# An antibody Fv against an excisionase-family DNA-binding protein

The surface covered by this antibody was a largely helical patch, with a tryptophan and a pair of tyrosines flanked by charged side chains and short loops. It belonged to an excisionase-family DNA-binding protein from Bacillota. The structures and the direction of every binding change came from computation, and none was checked by measurement.

Target sequence: MEDLRIKANVPLWRKYSLSIQEAAEYYGIGEKRIRQIISENRSADFVLEVGTHTRIKRELFERYLDNSSVV

Starting Fv: VH: EVQLVESGAEVKKPGSSVKVSCMASGGTLSNYIISWVRQAPGQGLEWMGGIYPRDGYTNYAQKFQGRVTITADASTSTVYMELSSLRSEDTAVYYCARARFDYENFLKGNYFDVWGQGTTVTVSS VL: QSALTQPASLSGSPGQSITISCSGSSSSIFSIRYASWYQQHPGKAPKLIIYDDSKRASGVSDRLSGSKSGTTASLTISGLQAEDEADYYCSSLIYFPKYVFGGGTKLTVL

This is the structural model for those sequences.
Amino acid sequence: MEDLRIKANVPLWRKYSLSIQEAAEYYGIGEKRIRQIISENRSADFVLEVGTHTRIKRELFERYLDNSSVV
Amino acid sequence: EVQLVESGAEVKKPGSSVKVSCMASGGTLSNYIISWVRQAPGQGLEWMGGIYPRDGYTNYAQKFQGRVTITADASTSTVYMELSSLRSEDTAVYYCARARFDYENFLKGNYFDVWGQGTTVTVSS
Amino acid sequence: QSALTQPASLSGSPGQSITISCSGSSSSIFSIRYASWYQQHPGKAPKLIIYDDSKRASGVSDRLSGSKSGTTASLTISGLQAEDEADYYCSSLIYFPKYVFGGGTKLTVL
């Protein structure tokens, strides 16, 4: 069992934003697929740029997924 | 051994609200997601929303967003579903069901192993 | 509107085998998520019969088996009997904690 202290900060469903790796784990959508979604929606409200890294705003991305007919 | 026991049948007028309860008997809810699933007469199963009772996290189907509220009382092992602004098409059997929650693997093990007996809600003038 | 497509009805004769399909609208739906199947007799709550694509729930006959290939899950019932007459639903996680059910298949045993 992995040490829970590594994951004890904020549970993923409580985070404001997720890294692409965190989003893949949480939503069960491959990292490559998430990057494709970002590239197809470059100015979408769920995309958050932090320095050189791209993150996903969790609640806004859920709204995107809910409005999509296919993921 | 574990049973989910739902509250009794309800007859409601359009525009009102209904609150259905789901109590775990012979077990706990702490490691489970509790979902509400409805079935209109002659229709299929429709997932409405779910709650993780341990911390109160909820998520709802888009169709019900804004009308449904799911809450939990861990001290009584009871989950509640309230549906507001009722219409005739909300006439259905409402089931609660539990699913395993695996914090370490969100991709696997998500299936409804225990179901409540169903609560009939009738919405009519 | 379900993201999982099932035939609305199927029929078979006692002793035959029948397969109920459940197809996702996306090629990735079943490649990273696990299908479950539920049996529902009239007036009763649904009952879990298959989980994790192919594992039988406790007390479920070995005449019932599940499989998945690509974006299609399948439930096979061999040696059909009268008690197999029921509605059958597939289900999958969309993303935690949201689920979707297929539209259901009414199985008639003639």
């Amino acid at each position: 069992m992995e040490d829970l202290r590594i994951k004890a900060n904020v549970p993923l469903w409580r985070k404001y934003s997720l890294s692409i790796q965190e989003a893949a784990e949480y939503y069960g959508i491959g990292e490559k697929r998430i990057r494709q979604i970002i590239s197809e929606n470059r100015s979408a409200d769920f995309v958050l740029e932090v320095g050189t890294h791209t993150r996903i705003k969790r609640e806004l991305f859920e709204r995107y997924l809910d409005n999509s007919s296919v993921v | 051994e574990v049973q989910l026991v739902e509250s009794g049948a309800e007859v409601k007028k359009p525009g009102s609200s209904v609150k259905v309860s789901c109590m775990a008997s012979g077990g706990t809810l702490s490691n489970y997601i509790i979902s509400w699933v409805r079935q209109a007469p002659g229709q299929g199963l429709e997932w409405m929303g779910g709650i993780y009772p341990r911390d109160g996290y909820t998520n709802y189907a888009q169709k019900f967003q804004g009308r449904v509220t799911i809450t939990a009382d861990a001290s009584t092992s009871t989950v509640y579903m309230e549906l507001s602004s009722l219409r005739s098409e909300d006439t259905a059997v409402y089931y609660c069901a539990r699913a395993r929650f695996d914090y370490e693997n969100f991709l696997k093990g998500n299936y409804f192993d225990v179901w409540g007996q169903g609560t009939t809600v009738t919405v009519s003038s | 509107q379900s993201a999982l497509t099932q035939p609305a009805s199927l029929s078979g004769s006692p002793g035959q085998s029948i397969t109920i399909s459940c197809s996702g609208s996306s090629s990735s739906i079943f490649s990273i998520r696990y299908a479950s199947w539920y049996q529902q007799h009239p007036g009763k709550a649904p009952k879990l019969i298959i989980y994790d694509d192919s594992k039988r729930a406790s007390g479920v006959s070995d005449r019932l088996s599940g499989s998945k290939s690509g974006t299609t899950a399948s439930l096979t019932i061999s040696g059909l009997q009268a008690e197999d007459e029921a509605d059958y639903y597939c289900s999958s996680l969309i993303y935690f904690p949201k689920y979707v059910f297929g539209g259901g298949t009414k199985l008639t045993v003639l």

Numbering is sequential along each chain. Antibody residues are marked VH or VL, and unmarked residues belong to the target. Each design was built on and compared with the parent, the best sequence up to that point.

## The loops around W13 and G28

The first design combined VH Y103M with VL R33N/I94F. In the parent, VH Y103 lay against P11 and W13, VL R33 hydrogen-bonded to the backbone of Y27 and G28, and VL I94 grazed Y27. The combination was predicted to be damaging. It could not be placed reliably on the target, and no single mutation could be blamed.

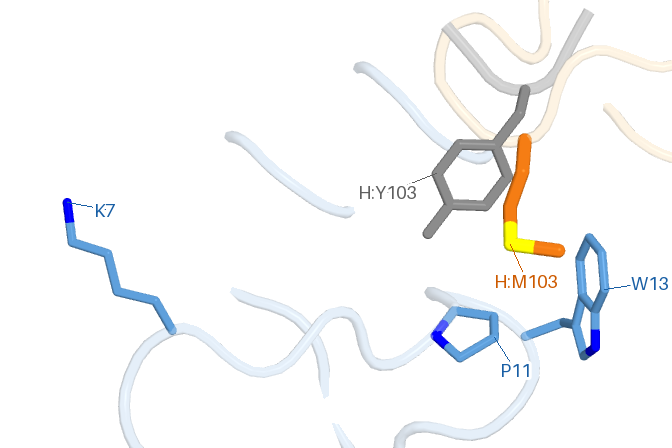
VH Y103M near K7, P11 and W13, with the old side chain in gray, the new one in orange and target residues in blue. In every panel, a dashed line is a polar contact in that particular model; only those that persist from model to model count as bonds in the text.

Next came VH D55Y/E104D with VL R33F. VH D55 had hydrogen-bonded to W13 and formed a salt bridge with R14, VL R33 had held the Y27 and G28 backbone, and VH E104 had no stable contact. The calculation strongly disfavored this design, leaving its position uncertain. Trading charged hydrogen-bonding groups for rings may have been costly, though the effects were not separated.

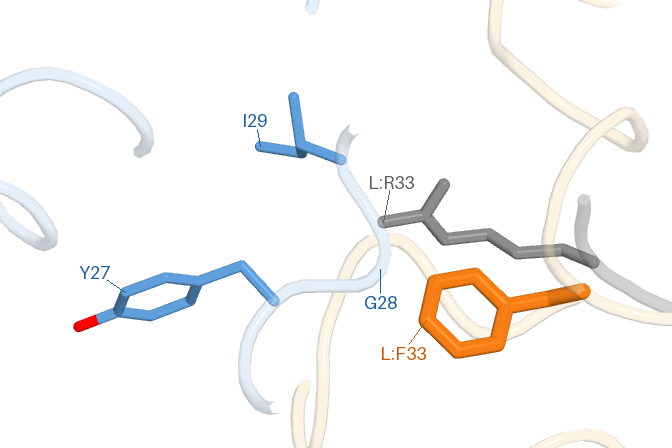
VL R33F near Y27, G28 and I29, with the variant laid onto the earlier design's pose.

VL I32G removed a CDR-L1 side chain that had no lasting contact with the target. This was predicted to be advantageous, and the design became the parent. The glycine made no lasting contact either, so any explanation, such as greater freedom for the loop, remained a guess.

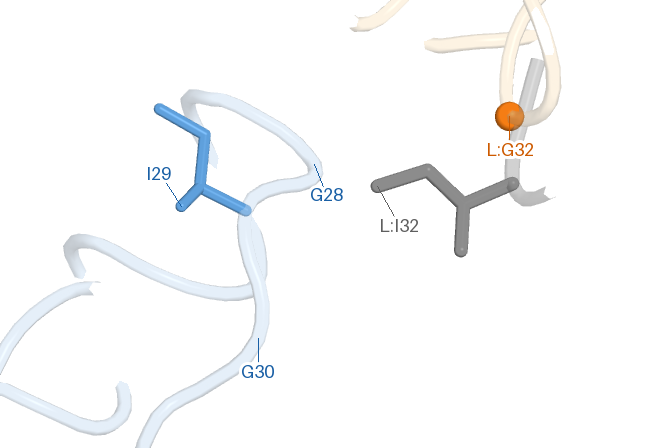
VL I32G near G28, I29 and G30.

## The edges at D66 and G28

VL K98Y replaced the CDR-L3 lysine that formed a salt bridge with D66. The mutation was expected to hurt, and no trustworthy binding arrangement emerged. Tyrosine has no positive charge to offer an aspartate, so the lost pairing was the likely cause.

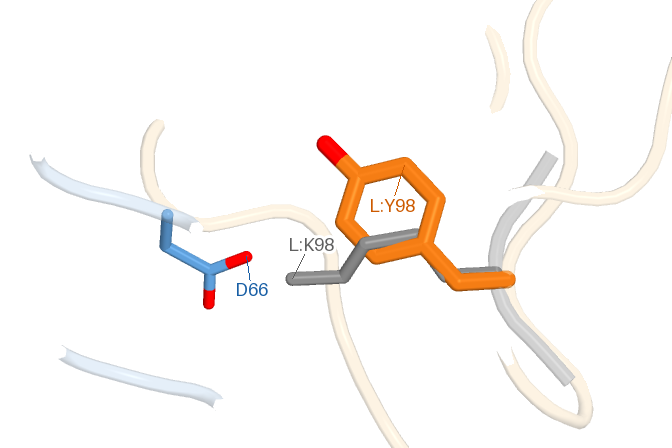
VL K98Y beside D66.

VH L107Y enlarged a CDR-H3 residue that rested on G28. It was predicted to be tolerated, with no clear gain, and the parent stayed. The tyrosine packed against Y26, Y27 and G28 and hydrogen-bonded to their backbone, while VL Y95 lost its packing on E62. A richer set of local contacts did not translate into better predicted binding.

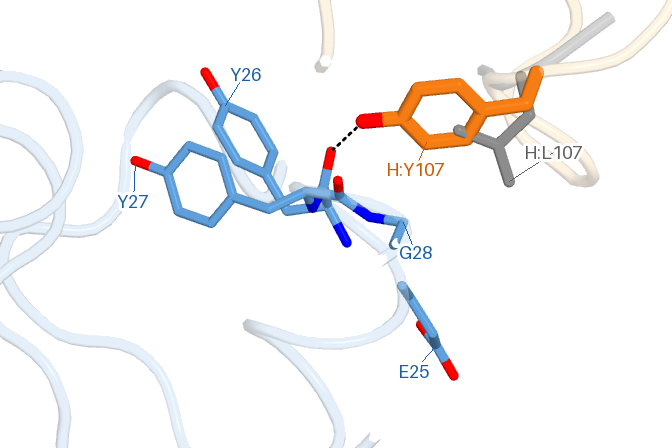
VH L107Y beside E25, Y26, Y27 and G28.

VH Y57I/L107A was then joined with VL R33F. The original residues had, respectively, packed on W13, rested on G28 and hydrogen-bonded to the Y27 backbone. Together the mutations were predicted to be severely damaging, and the complex could not be modelled with confidence. Every design lacking VL R33 had now fared poorly, but always with other mutations present.

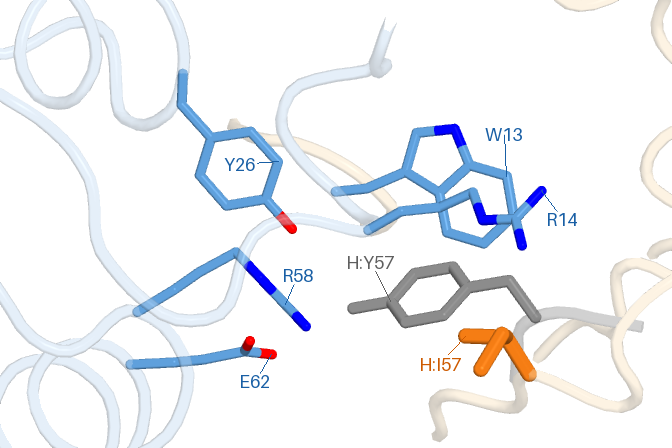
VH Y57I among W13, R14, Y26, R58 and E62.

## The patch at L65

VL I94F was now made alone, at a CDR-L3 position with no persistent contact in the parent. The calculation strongly favored it, and it was carried forward. The phenylalanine packed on L65, as did VL I29, suggesting that the larger ring reached and helped bury a hydrophobic patch. This mutation had also been in the first design, with different companions and without VL I32G, a reminder that a combination says little about each member.

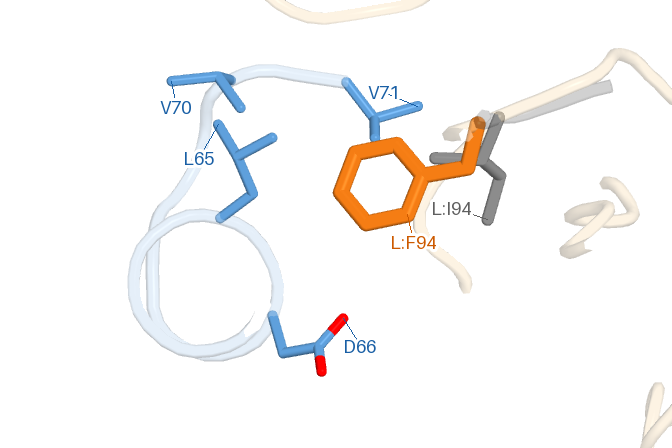
VL I94F near L65, D66, V70 and V71.

VL F94R exchanged that ring on L65 for a long, charged side chain. This was expected to hurt badly. The arginine hydrogen-bonded to the L65 backbone, but neither it nor VL I29 packed on the leucine. The polar bond apparently could not replace the hydrophobic cover.

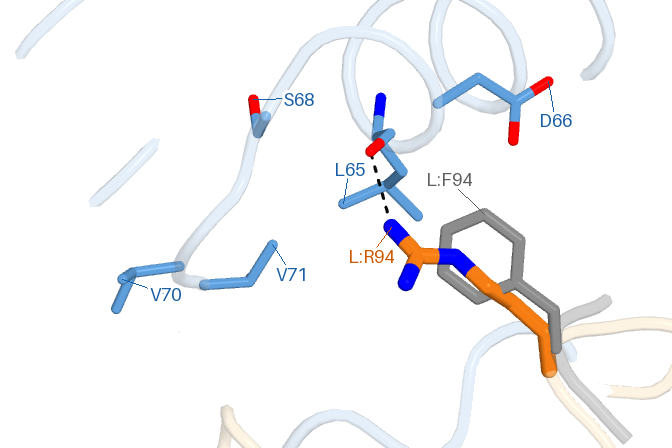
VL F94R near L65, D66, S68, V70 and V71.

## The heavy-chain face over W13, R14 and Y26

In VH G56P/N105S/F106Y, the glycine had only brushed R14, the asparagine had no stable contact, and the phenylalanine had packed on W13 and Y26. The set was expected to help, and it became the new parent. VH P56 made a backbone hydrogen bond to R14 as VH D55 lost its own, VH Y106 kept the aromatic packing, and VH S105 stayed clear of the target. Proline may have stiffened CDR-H2, but the credit belonged to the set.

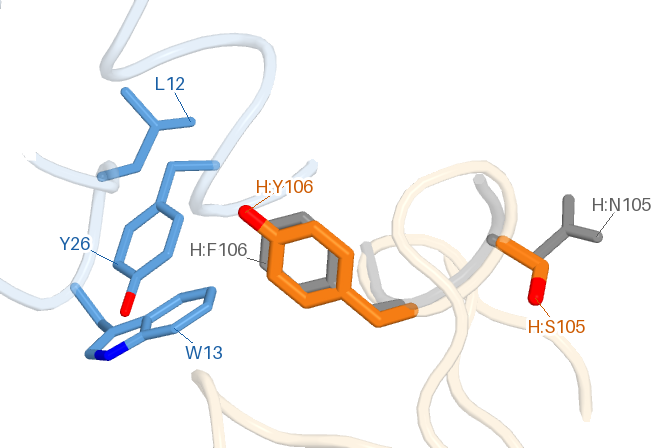
VH F106Y and VH N105S near L12, W13 and Y26.

VH R54S/L107S/Y111A shortened three side chains, of which only VH L107, now lying on Y26, had steady contact. The calculation showed no clear preference, so the parent was retained. VH S107 merely skimmed E25, Y26 and G28, and framework residue VH Q62 lost its hydrogen bond to N67. The removed side chains seemed to contribute little.

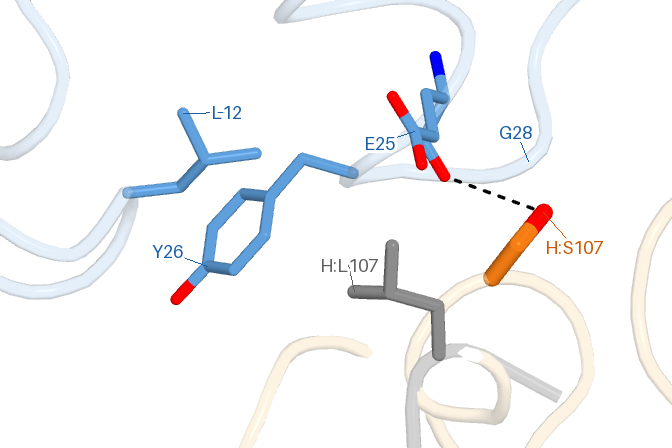
VH L107S near L12, E25, Y26 and G28.

VH D55V replaced the aspartate that hydrogen-bonded to W13 and paired with R14. The prediction was of severe damage. Valine packed on W13 but could make neither polar interaction, and the bonds from VH P56 to R14 and VH Y57 to R58 also disappeared. The carboxylate probably anchored this loop, consistent with the earlier design containing VH D55Y.

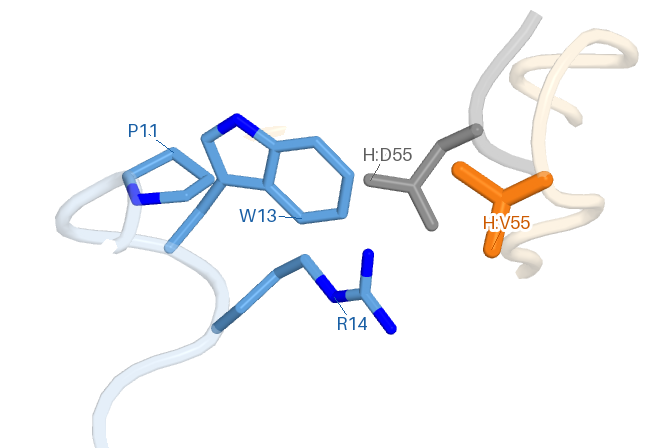
VH D55V beside P11, W13 and R14.

VH L107S, on its own, removed the leucine lying on Y26. It was predicted to be tolerated and was not adopted. Serine touched E25, Y26 and G28 only lightly, while VH Y103 gained packing on E25. With tyrosine and serine both roughly neutral, side-chain size appeared to matter little here.

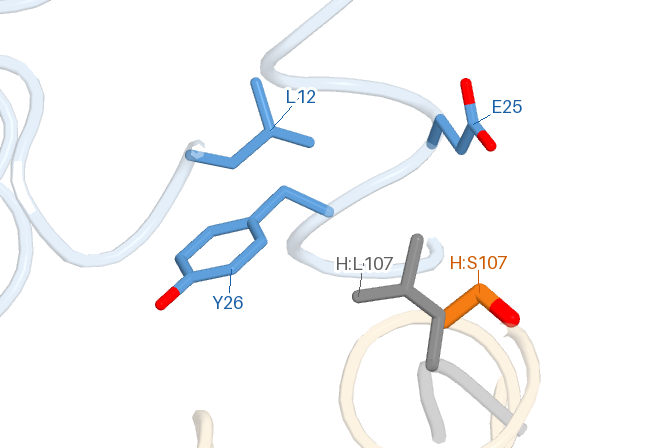
VH L107S near L12, E25 and Y26.

VH Y52R changed a CDR-H2 tyrosine that packed on W13. It was heavily disfavored by the calculation. Arginine still lay against W13, but despite new contacts nearby, VH D55 lost its hydrogen bond to that tryptophan and VH Y57 its bond to R58. A flexible, charged chain probably supported this cluster less well than a ring.

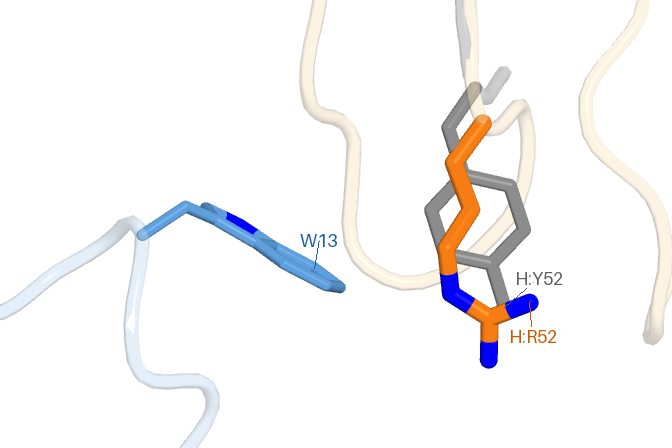
VH Y52R against W13.

VH Y106R replaced the ring that lay against both W13 and Y26. This mutation was expected to hurt. The arginine packed on E25 instead, leaving both aromatic partners. Since phenylalanine and tyrosine had each engaged them, a ring seemed the important feature.

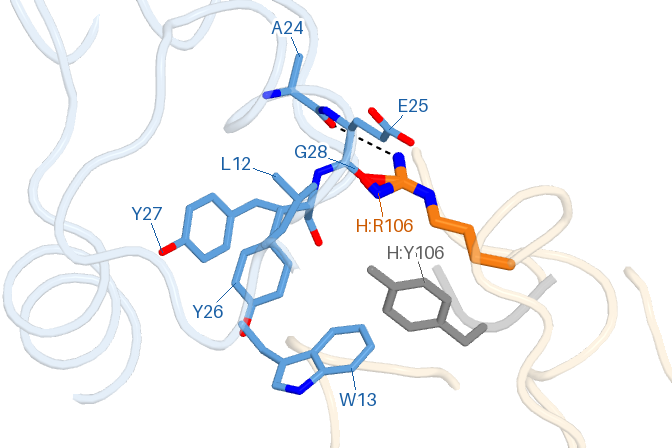
VH Y106R among L12, W13 and the stretch from A24 to G28.

## The light-chain side and the rim

VL F94S put a small polar residue in place of the ring on L65. It was predicted to be very damaging. Serine only grazed Y26 and Y27, and VL I29 again lost its packing on L65. Of the residues tried at VL 94, only phenylalanine packed on that leucine, which likely explained its advantage.

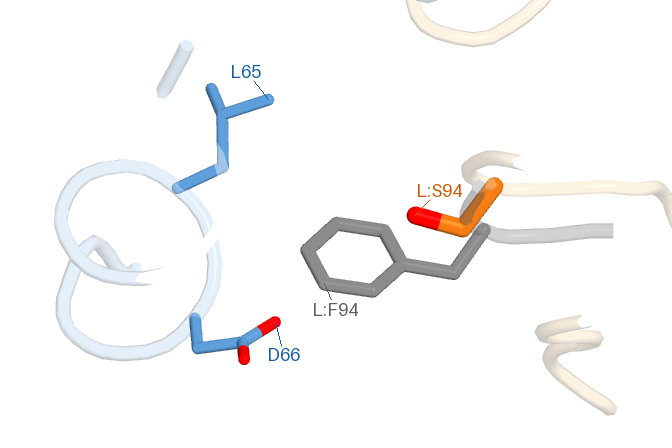
VL F94S near L65 and D66.

VH R54S/L107S was combined with VL S31K, and of the original residues only VH L107, on Y26, had a stable contact. The predicted effect was about neutral, and the parent was kept. None of the new side chains engaged the target steadily, although VL S28 gained hydrogen bonds to target R33 and the V71 backbone. These positions appeared peripheral.

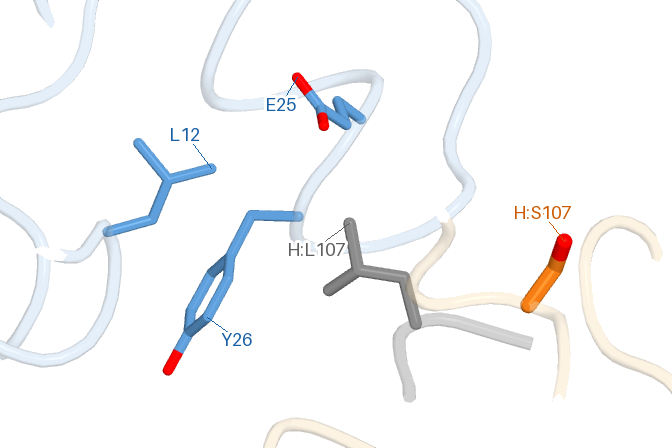
VH L107S near L12, E25 and Y26.

## What the target wanted

The best design carried VH G56P/N105S/F106Y and VL I32G/I94F. It was strongly favored over the starting Fv, and its interface was modelled with confidence.

Final Fv: VH: EVQLVESGAEVKKPGSSVKVSCMASGGTLSNYIISWVRQAPGQGLEWMGGIYPRDPYTNYAQKFQGRVTITADASTSTVYMELSSLRSEDTAVYYCARARFDYESYLKGNYFDVWGQGTTVTVSS VL: QSALTQPASLSGSPGQSITISCSGSSSSIFSGRYASWYQQHPGKAPKLIIYDDSKRASGVSDRLSGSKSGTTASLTISGLQAEDEADYYCSSLFYFPKYVFGGGTKLTVL

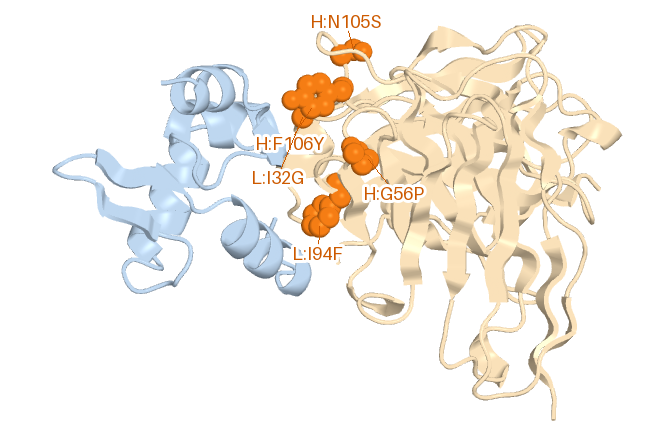
The final complex, with the target in pale blue, the binder in pale orange and side chains that differ from the start as orange spheres.

The predictions favored aromatic cover for W13 and Y26, supplied by VH Y52, VH Y57, VH F101, VH Y106 and VL F96, and a large hydrophobic ring at VL 94 against L65. They also favored complementary charges, with VH D55 facing R14 and VL K98 facing D66. Glycine was preferred to isoleucine at VL 32, for reasons the contacts did not reveal. VL Y95, on Y27, E62 and D66, was never varied, and VL R33, beside Y26 and Y27, was never changed alone, so keeping them was the cautious choice.

VH 107 accepted large or small residues with little predicted effect. The changes to avoid, by these calculations, were arginine in place of the rings at VH 52, VH 106 or VL 94, serine at VL 94, and loss of either salt bridge.